The target is a DUF1416 domain-containing protein from Streptosporangiales. Its binding site combines hydrophobic and charged side chains on strands and neighbouring loops. The binder is a nanobody, and both chains are numbered sequentially, without an antibody numbering scheme.

Target: MSQGCGAPAQTVTLPVGVDLSSQAIIQGVVTGTGGTAYARLLDRTGEFAGEVVVSDEGVFRFFAAPGRWTVRIIAAGGVTRDVEVEAKLGEVTQVSIDL

Starting binder: QVQLQESGGGLVQPGGSLRLSCAASGSISSIFATGWYRQAPGKQREQVATIFDDGITLYADSVKGRFTISRDNAKNTVYLQMNSLKPEDTAVYYCNALTIVNGRLIPLSWGQGTQVTVSS

This is the structural model for those sequences.
């Protein structure tokens, strides 16, 4: 089963009536992918919470509940990289990942 | 310091179109996202469209397919193209931006907005 093949683009529908300034946002930039890459969000127990396609500019973004998360980058050739992050309400947690 | 100015509202018949403009000045590089919001009399302000610094857009379900948010970086202006307007789109429309200071999302103060009225 090809994980990530059906992942949505970074344009994601949210309840737009929600105040974005109060959200917990995880955003990152990935370099060195060599092609299409995916960002997978795993919760604190390692369970899948979501996945998006990394944009052509290397950007991914998640709107997550506050707390600890793992971002897994999945790139061409079976390359993966995990980064632990903490999401906080009203903040953007930014990560940079060079593969 | 970022400042935003809305314009482009007016009176239009159902099915008509308007384009709103949100011109930015000041410390524009700190903008994380710019959004269009609306508030009808007696209702809470709601966000209808957002464009992020990387160009990704979000829309409320009520306007998806009818409204388009876009940005012209040369003019530091964000637009809301509103097509197929309905009477329920009548509201004061505001733009606002989220800036980032030390990782925190900081919204600007609300301006006066621009009135959109859709009636026959």
């Amino acid at each position: 089963m090809s994980q990530g093949c059906g992942a949505p683009a970074q344009t994601v529908t949210l309840p737009v009536g929600v105040d974005l300034s109060s959200q917990a946002i995880i955003q990152g930039v990935v370099t060195g992918t060599g092609g299409t890459a995916y960002a997978r969000l795993l919760d604190r127990t390692g369970e899948f919470a979501g996945e998006v396609v990394v944009s052509d500019e290397g950007v991914f973004r998640f709107f997550a509940a506050p707390g600890r998360w793992t971002v897994r980058i999945i790139a061409a050739g079976g390359v993966t990289r995990d980064v632990e992050v903490e999401a906080k309400l009203g903040e953007v947690t930014q990560v940079s990942i060079d593969l | 310091q970022v400042q935003l100015q809305e314009s482009g509202g007016g009176l239009v018949q159902p099915g008509g179109s308007l384009r709103l403009s949100c011109a930015a000045s000041g410390s524009i590089s700190s903008i994380f996202a710019t959004g269009w919001y609306r508030q009808a009399p007696g209702k809470q302000r709601e966000q209808v469209a957002t464009i992020f610094d990387d160009g990704i857009t979000l829309y409320a379900d009520s306007v998806k397919g009818r409204f388009t948010i876009s940005r012209d970086n040369a003019k530091n202006t964000v637009y809301l193209q509103m097509n197929s307007l309905k009477p329920e789109d009548t509201a004061v429309y505001y733009c606002n931006a989220l800036t980032i200071v030390n990782g925190r999302l900081i919204p600007l103060s609300w301006g006066q907005g621009t009135q959109v009225t859709v009636s026959s």

Nothing here is measured: structures and binding effects alike are computational predictions. Each mutant is compared with the parent, the best design so far. Replaced residues belong to the binder, and the residues they touch belong to the target.

## Mutant 1

Phe32, in CDR1, rests against the target's Ile25 and Val92 and is changed to Ser. With this replacement, the binder is predicted to bind less readily. No reliable pose emerges; serine is probably too small and polar to cover these hydrophobic residues.

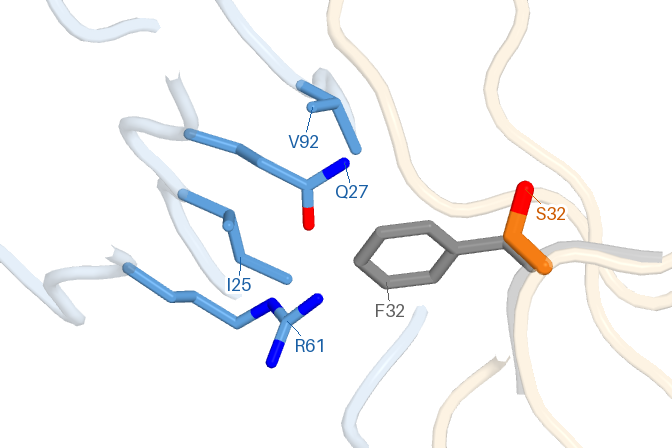
Phe32 to Ser on the parent's pose near Ile25 and Val92, with the old side chain gray, the new orange and target residues blue. Each close-up shows one of several predicted models, with close polar atoms joined by dashes; the description keeps to bonds found in a majority of the models.

## Mutant 2

Ile56 to Trp enlarges a CDR2 residue that touches the target's Gln10. Predicted affinity holds about steady. The ring's placement is uncertain, and the parent stays.

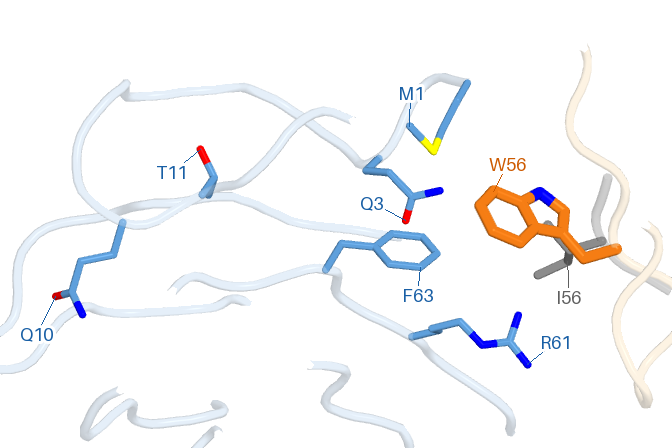
Ile56 to Trp, with the target's Gln10, Thr11, Arg61 and Phe63.

## Mutant 3

Phe32 to Leu puts an aliphatic group where the ring meets Ile25 and Val92. In this mutant, the modelled interaction is weakened. The pose is unsettled, but since serine also loses, an aromatic ring may matter beyond hydrophobicity alone.

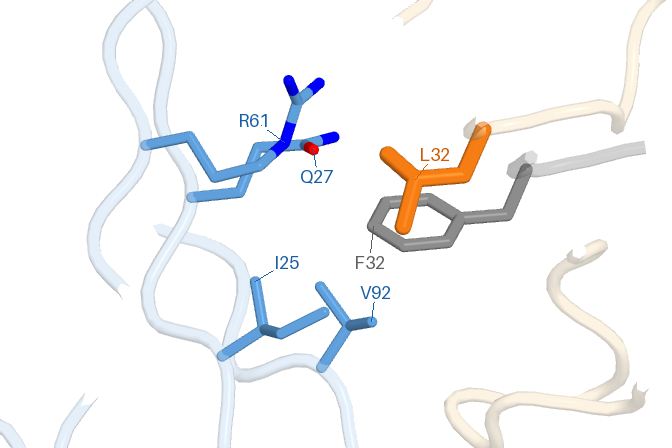
Phe32 to Leu, with the target's Ile25 and Val92.

## Mutant 4

Leu98 to Gln alters a CDR3 residue lying against the target's Leu20 and Ser21. The binder is now expected to bind less readily. Its pose is doubtful; a flexible amide may cover Leu20 poorly.

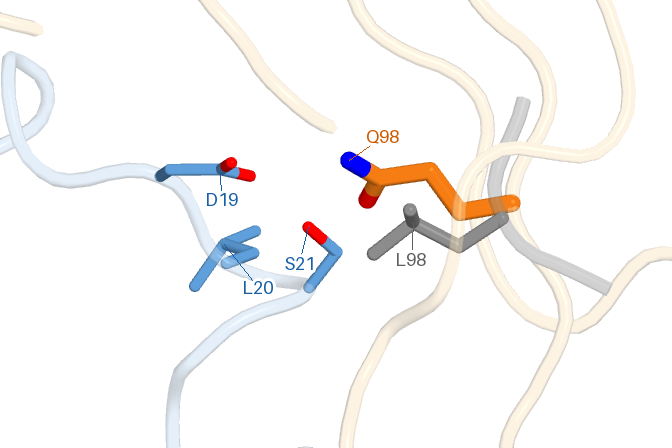
Leu98 to Gln on the parent's pose, with the target's Asp19, Leu20 and Ser21.

## Mutant 5

Leu58 to Ala shortens a CDR2 side chain that contacts the target's Val12 and Leu14. Predicted affinity rises. Alanine keeps both contacts and adds Phe63. Elsewhere, binder Tyr37 hydrogen-bonds to the Leu20 backbone, binder Arg45 forms a salt bridge with Asp19, and binder Ile56 reaches Val59. A smaller residue probably lets the surfaces settle closer. This mutant becomes the parent.

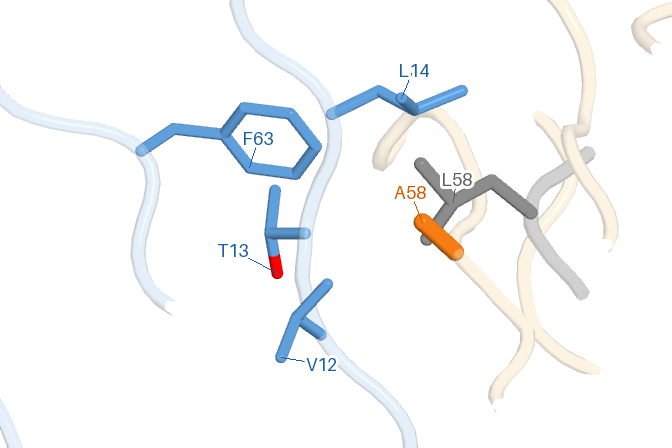
Leu58 to Ala, with the target's Val12, Leu14 and Phe63.

## Mutant 6

Gly55 to Pro changes a CDR2 residue with no lasting target contact. The computed interaction is greatly weakened. No dependable pose is found. Proline restricts the backbone, which may be awkward in this parent's loop.

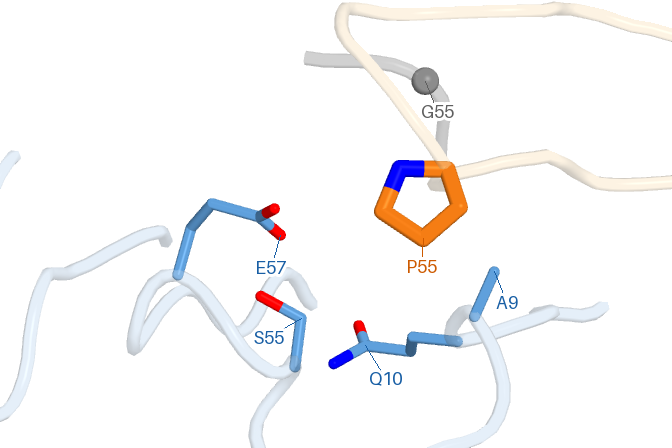
Gly55 to Pro on the parent's pose, with the target's Gln10, Ser55 and Glu57.

## Mutant 7

Leu98 to His places an imidazole ring where leucine meets Leu20 and Ser21. The binder is predicted to bind more readily. Histidine preserves that packing and hydrogen-bonds to the target's Asp19, a combination that plausibly explains the gain. Binder Leu105 also reaches Leu20, although binder Gln47 and Phe52 leave it and the Arg45 salt bridge disappears. His98 is carried forward.

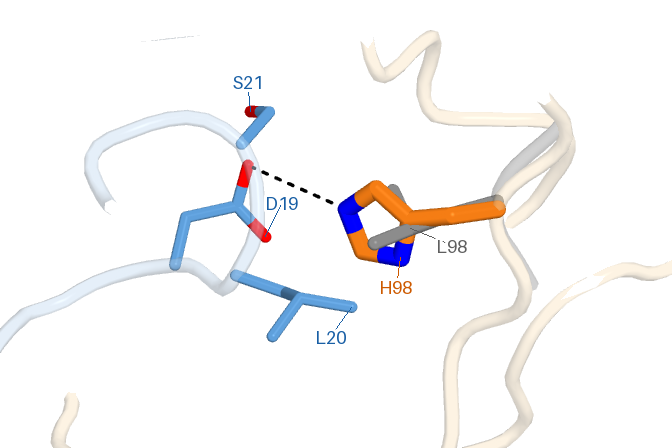
Leu98 to His, with the target's Asp19, Leu20 and Ser21.

## Mutant 8

Three replacements come together: Phe32 to Tyr, Gly55 to Pro and Thr57 to Leu. In the parent, Phe32 lies against Gln27 and Val92, and Gly55 has no regular partner. Thr57, in CDR2, pairs its backbone with those of Gln10 and Val12 and hydrogen-bonds to Thr11. Predicted affinity rises, and all three are kept.

Tyr32 retains the ring's packing and adds hydrogen bonds to the target's Gln27 and Arg61. Pro55 touches Glu57, while Leu57 keeps the backbone pairing but loses the Thr11 bond. Binder Asp54 and Ile56 gain packing, and Ala58 loses Val12. No single replacement can be credited. Proline alone fares badly in an earlier parent, so its effect may depend on its neighbours.

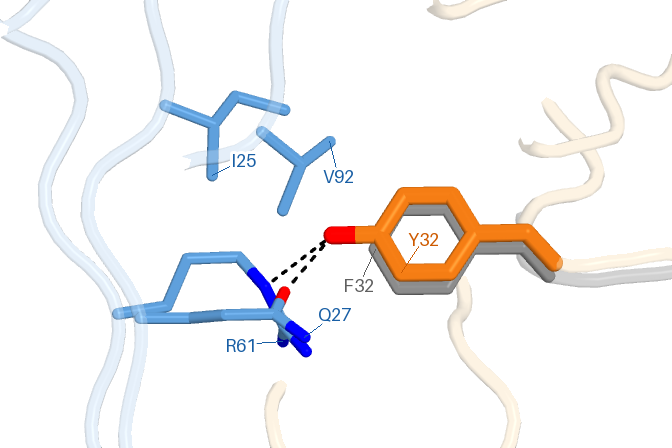
Phe32 to Tyr, with the target's Gln27, Arg61 and Val92.

## Mutant 9

His98 to Lys replaces the ring that bonds to Asp19 and lies on Leu20 and Ser21. In this mutant, the modelled interaction is much weaker. The pose is unreliable, but a positive charge near Asp19 seems no substitute for the ring's fit.

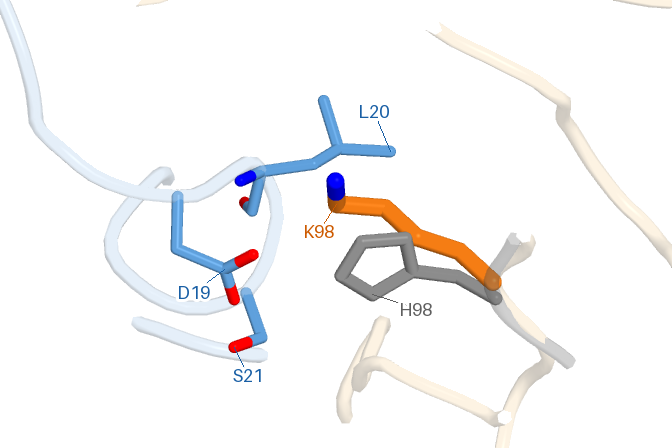
His98 to Lys on the parent's pose, with the target's Asp19, Leu20 and Ser21.

## Mutant 10

Gly103 to Asn adds a side chain where the CDR3 backbone hydrogen-bonds to that of Val92. The binder is expected to bind much as before. The bond survives, presumably because it needs no side chain. The parent keeps glycine.

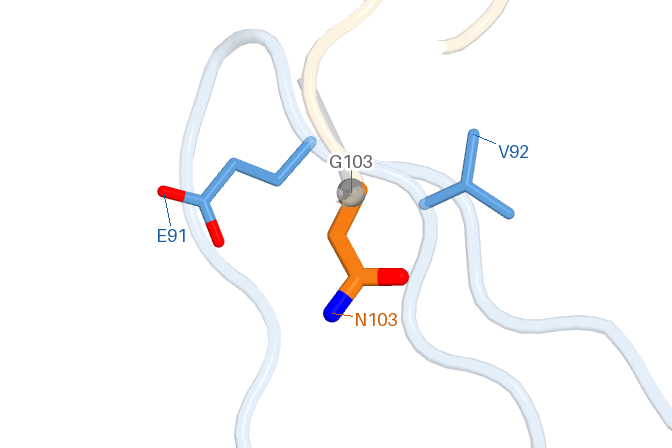
Gly103 to Asn, with the target's Glu91 and Val92.

## Mutant 11

Ala33 to Ser adds a hydroxyl to a CDR1 residue that only grazes Leu20. Predicted affinity is essentially level. Serine remains peripheral, and a new hydrogen bond from binder Tyr37 to Asp19 brings no evident benefit. Alanine stays.

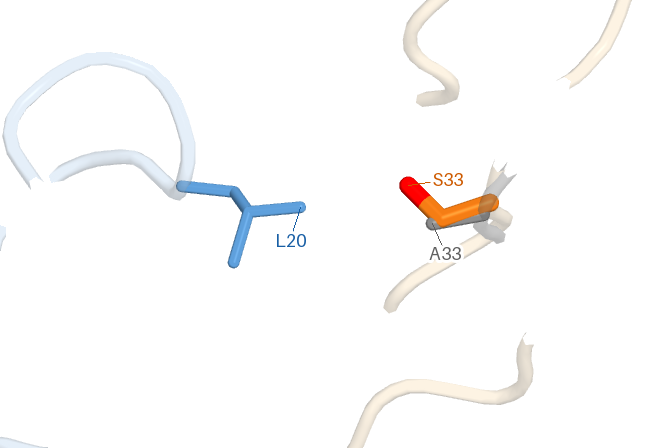
Ala33 to Ser, with the target's Leu20.

## Mutant 12

Leu105 to Phe enlarges a CDR3 residue nestled among Leu20, Ser21, Gly90 and Val92, with a backbone hydrogen bond to Gly90. The computed interaction is sharply weakened. No convincing pose results; the ring may be too bulky for this space.

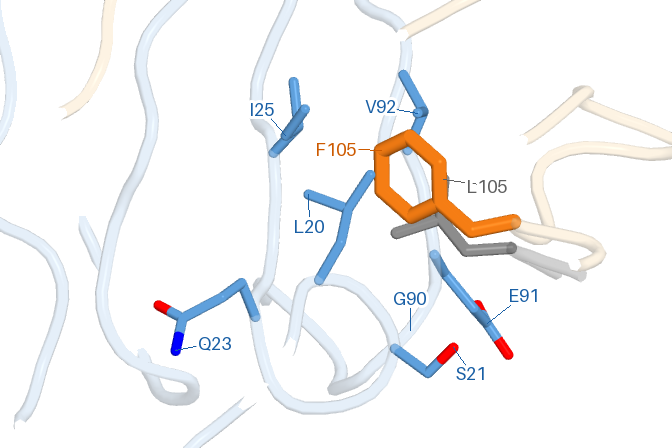
Leu105 to Phe, with the target's Leu20, Ser21, Gly90 and Val92.

## Mutant 13

Ala58 to Val adds two methyl groups beside the target's Leu14 and Phe63. The binder is predicted to bind far less readily. Valine keeps both contacts and adds Val12, and binder Phe52 reaches Phe63. However, binder Ile56 loses Val12, and binder Gln47 loses its hydrogen bond to the Pro15 backbone. As with leucine, extra bulk probably disturbs the surrounding fit.

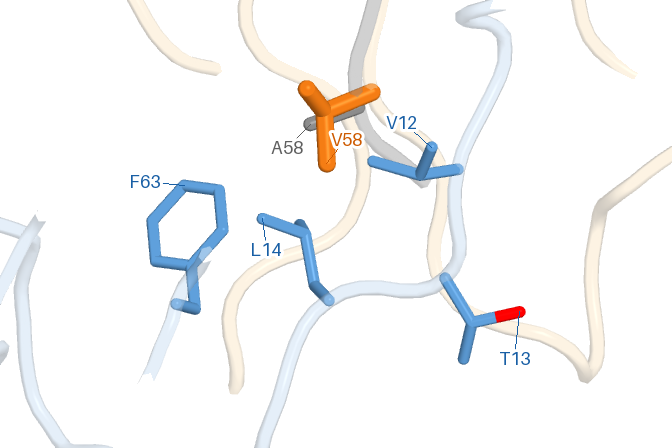
Ala58 to Val, with the target's Val12, Leu14 and Phe63.

## Mutant 14

This mutant combines Phe52 to Leu, Pro55 to Arg and Arg104 to Gly. In CDR2, Phe52 leans on Arg61 and Pro55 on Glu57, while Arg104 in CDR3 forms a salt bridge with Glu91. Predicted affinity falls steeply, and the pose is uncertain. Losing the ring or the salt bridge could contribute, but the three effects cannot be separated.

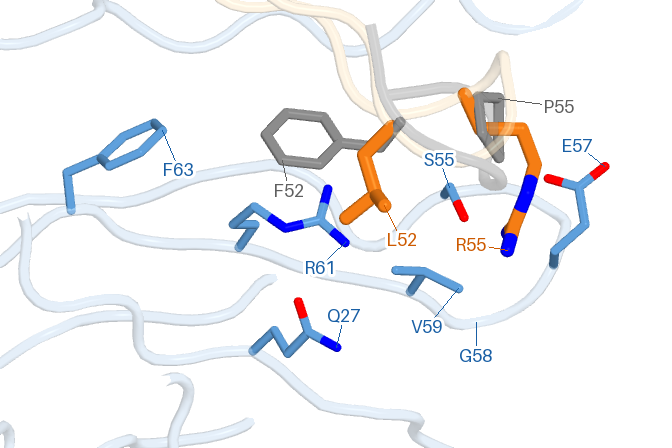
Pro55 to Arg and Phe52 to Leu on the parent's pose, with the target's Glu57, Arg61 and Phe63.

## Mutant 15

Leu105 to Gln puts a polar group where leucine meets Leu20, Ser21, Gly90 and Val92. The modelled interaction is greatly weakened. No trustworthy pose appears. Together with the phenylalanine result, this suggests that both size and hydrophobicity matter here.

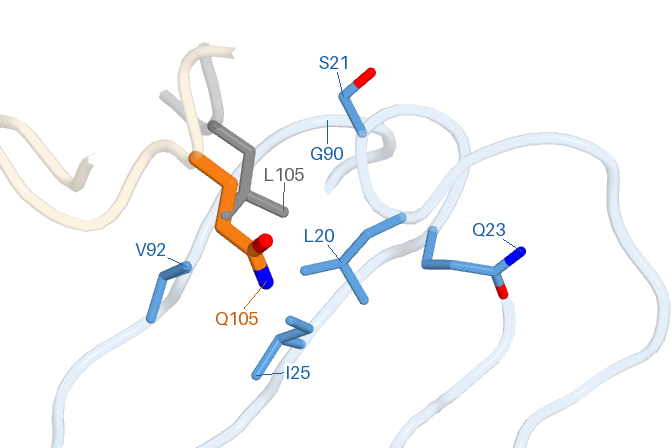
Leu105 to Gln on the parent's pose, with the target's Leu20, Gly90 and Val92.

## Mutant 16

Phe52 to Leu, Pro55 to Lys and Leu105 to Ile alter the contacts with Arg61, Glu57 and the Leu20–Val92 patch, respectively. The binder is expected to bind far less readily, and its pose is unresolved. Isoleucine branches nearer the backbone than leucine and may fit poorly, but either CDR2 replacement could be responsible.

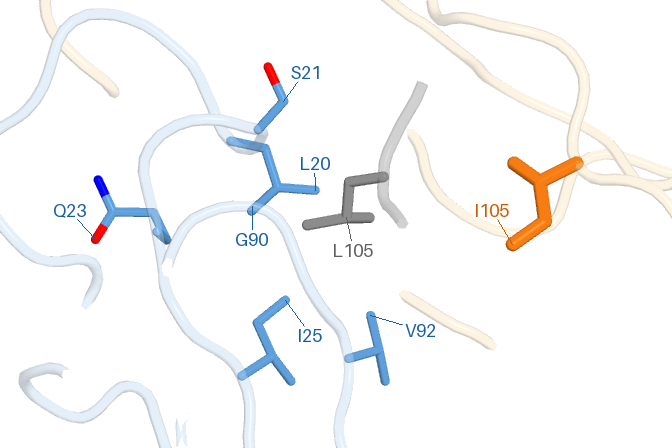
Leu105 to Ile on the parent's pose, with the target's Leu20, Gly90 and Val92.

## Mutant 17

Ile28 to Thr in CDR1 accompanies Thr99 to Ser and Gly103 to Asn in CDR3. Only Gly103 has a persistent contact, its backbone bond to Val92. Predicted affinity holds about steady. Thr28 and Ser99 remain without partners, while Asn103 keeps the backbone bond and adds a hydrogen bond to Gln94, perhaps too exposed to help. None is kept.

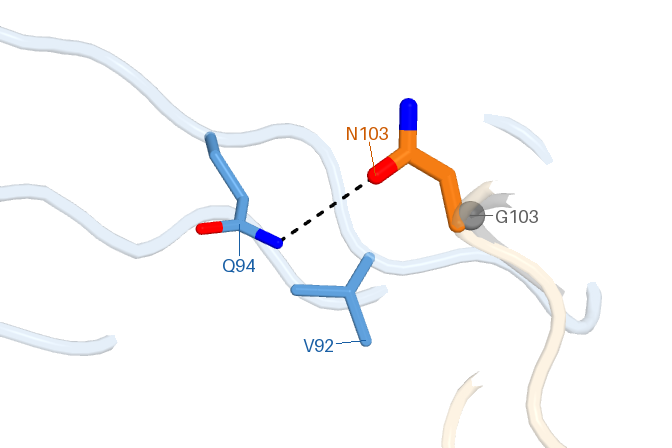
Gly103 to Asn, with the target's Val92 and Gln94.

## Mutant 18

Arg104 to Leu replaces a side chain that lies along Glu91 and pairs with its charge. In this mutant, the computed interaction is much weaker. The binder adopts a different pose, with Leu104 against the target's Leu14 and Phe63. The salt bridge therefore probably helps position CDR3.

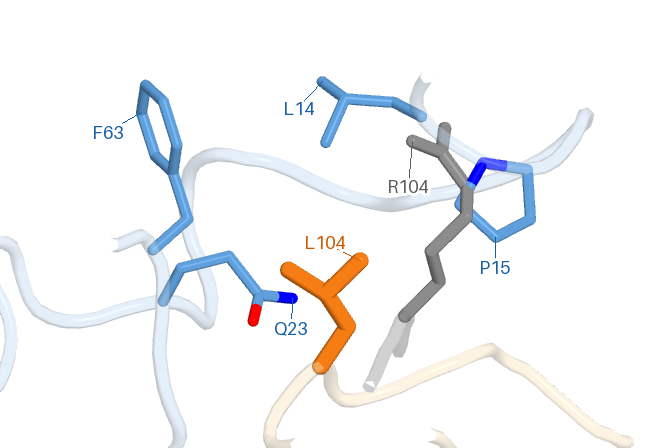
Arg104 to Leu, with the parent laid onto the new pose near the target's Leu14 and Phe63.

## Mutant 19

His98 to Ile puts a branched hydrocarbon where the ring contacts Asp19, Leu20 and Ser21. The binder is predicted to bind far less readily. The pose is doubtful, but isoleucine cannot supply the side-chain hydrogen bond, and its shape may also fit badly.

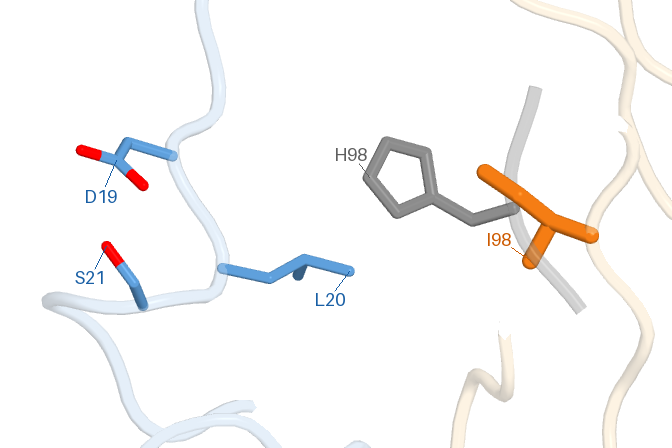
His98 to Ile, with the target's Asp19, Leu20 and Ser21.

## What the target asks of a binder

The best design is mutant 8, carrying Tyr32, Pro55, Leu57, Ala58 and His98. It is predicted to bind far better than the starting binder, with moderate confidence in the modelled interface.

Final binder: QVQLQESGGGLVQPGGSLRLSCAASGSISSIYATGWYRQAPGKQREQVATIFDDPILAYADSVKGRFTISRDNAKNTVYLQMNSLKPEDTAVYYCNAHTIVNGRLIPLSWGQGTQVTVSS

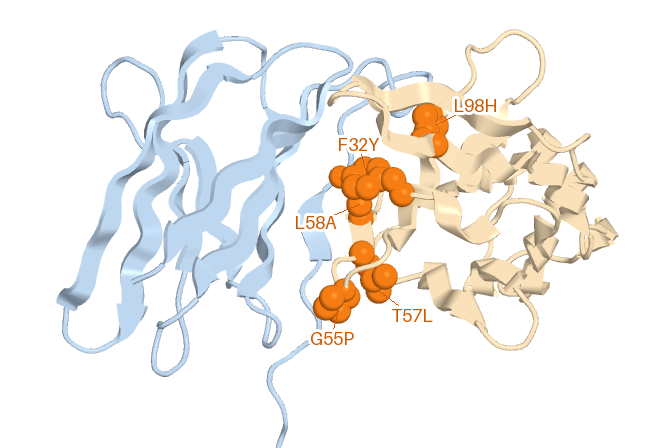
The final complex, with the target pale blue, the binder pale orange and side chains that differ from the start as orange spheres.

In CDR3, the predictions favor His98, which both packs on the target's Leu20 and bonds to Asp19, Arg104 opposite Glu91, and Leu105 between Leu20 and Val92. In CDR1, they favor an aromatic residue at 32, where tyrosine can also bond to the target's Gln27 and Arg61.

In CDR2, they favor a small residue at 58, against the target's Leu14 and Phe63. The best model also pairs the backbones of binder Leu57 and Tyr59 with the target's Gln10–Leu14 stretch, and holds target Arg61 with binder Phe52 and Asp54, although these contacts are not tested individually. Binder positions 33 and 103 tolerate the small polar replacements tried, without gain.

The predictions argue against bulk at binder position 58, a large ring or polar group at 105, loss of the charge at 104, loss of the ring at 32, and glutamine, lysine or isoleucine at 98. Proline at 55 is supported only alongside the other replacements in the best design.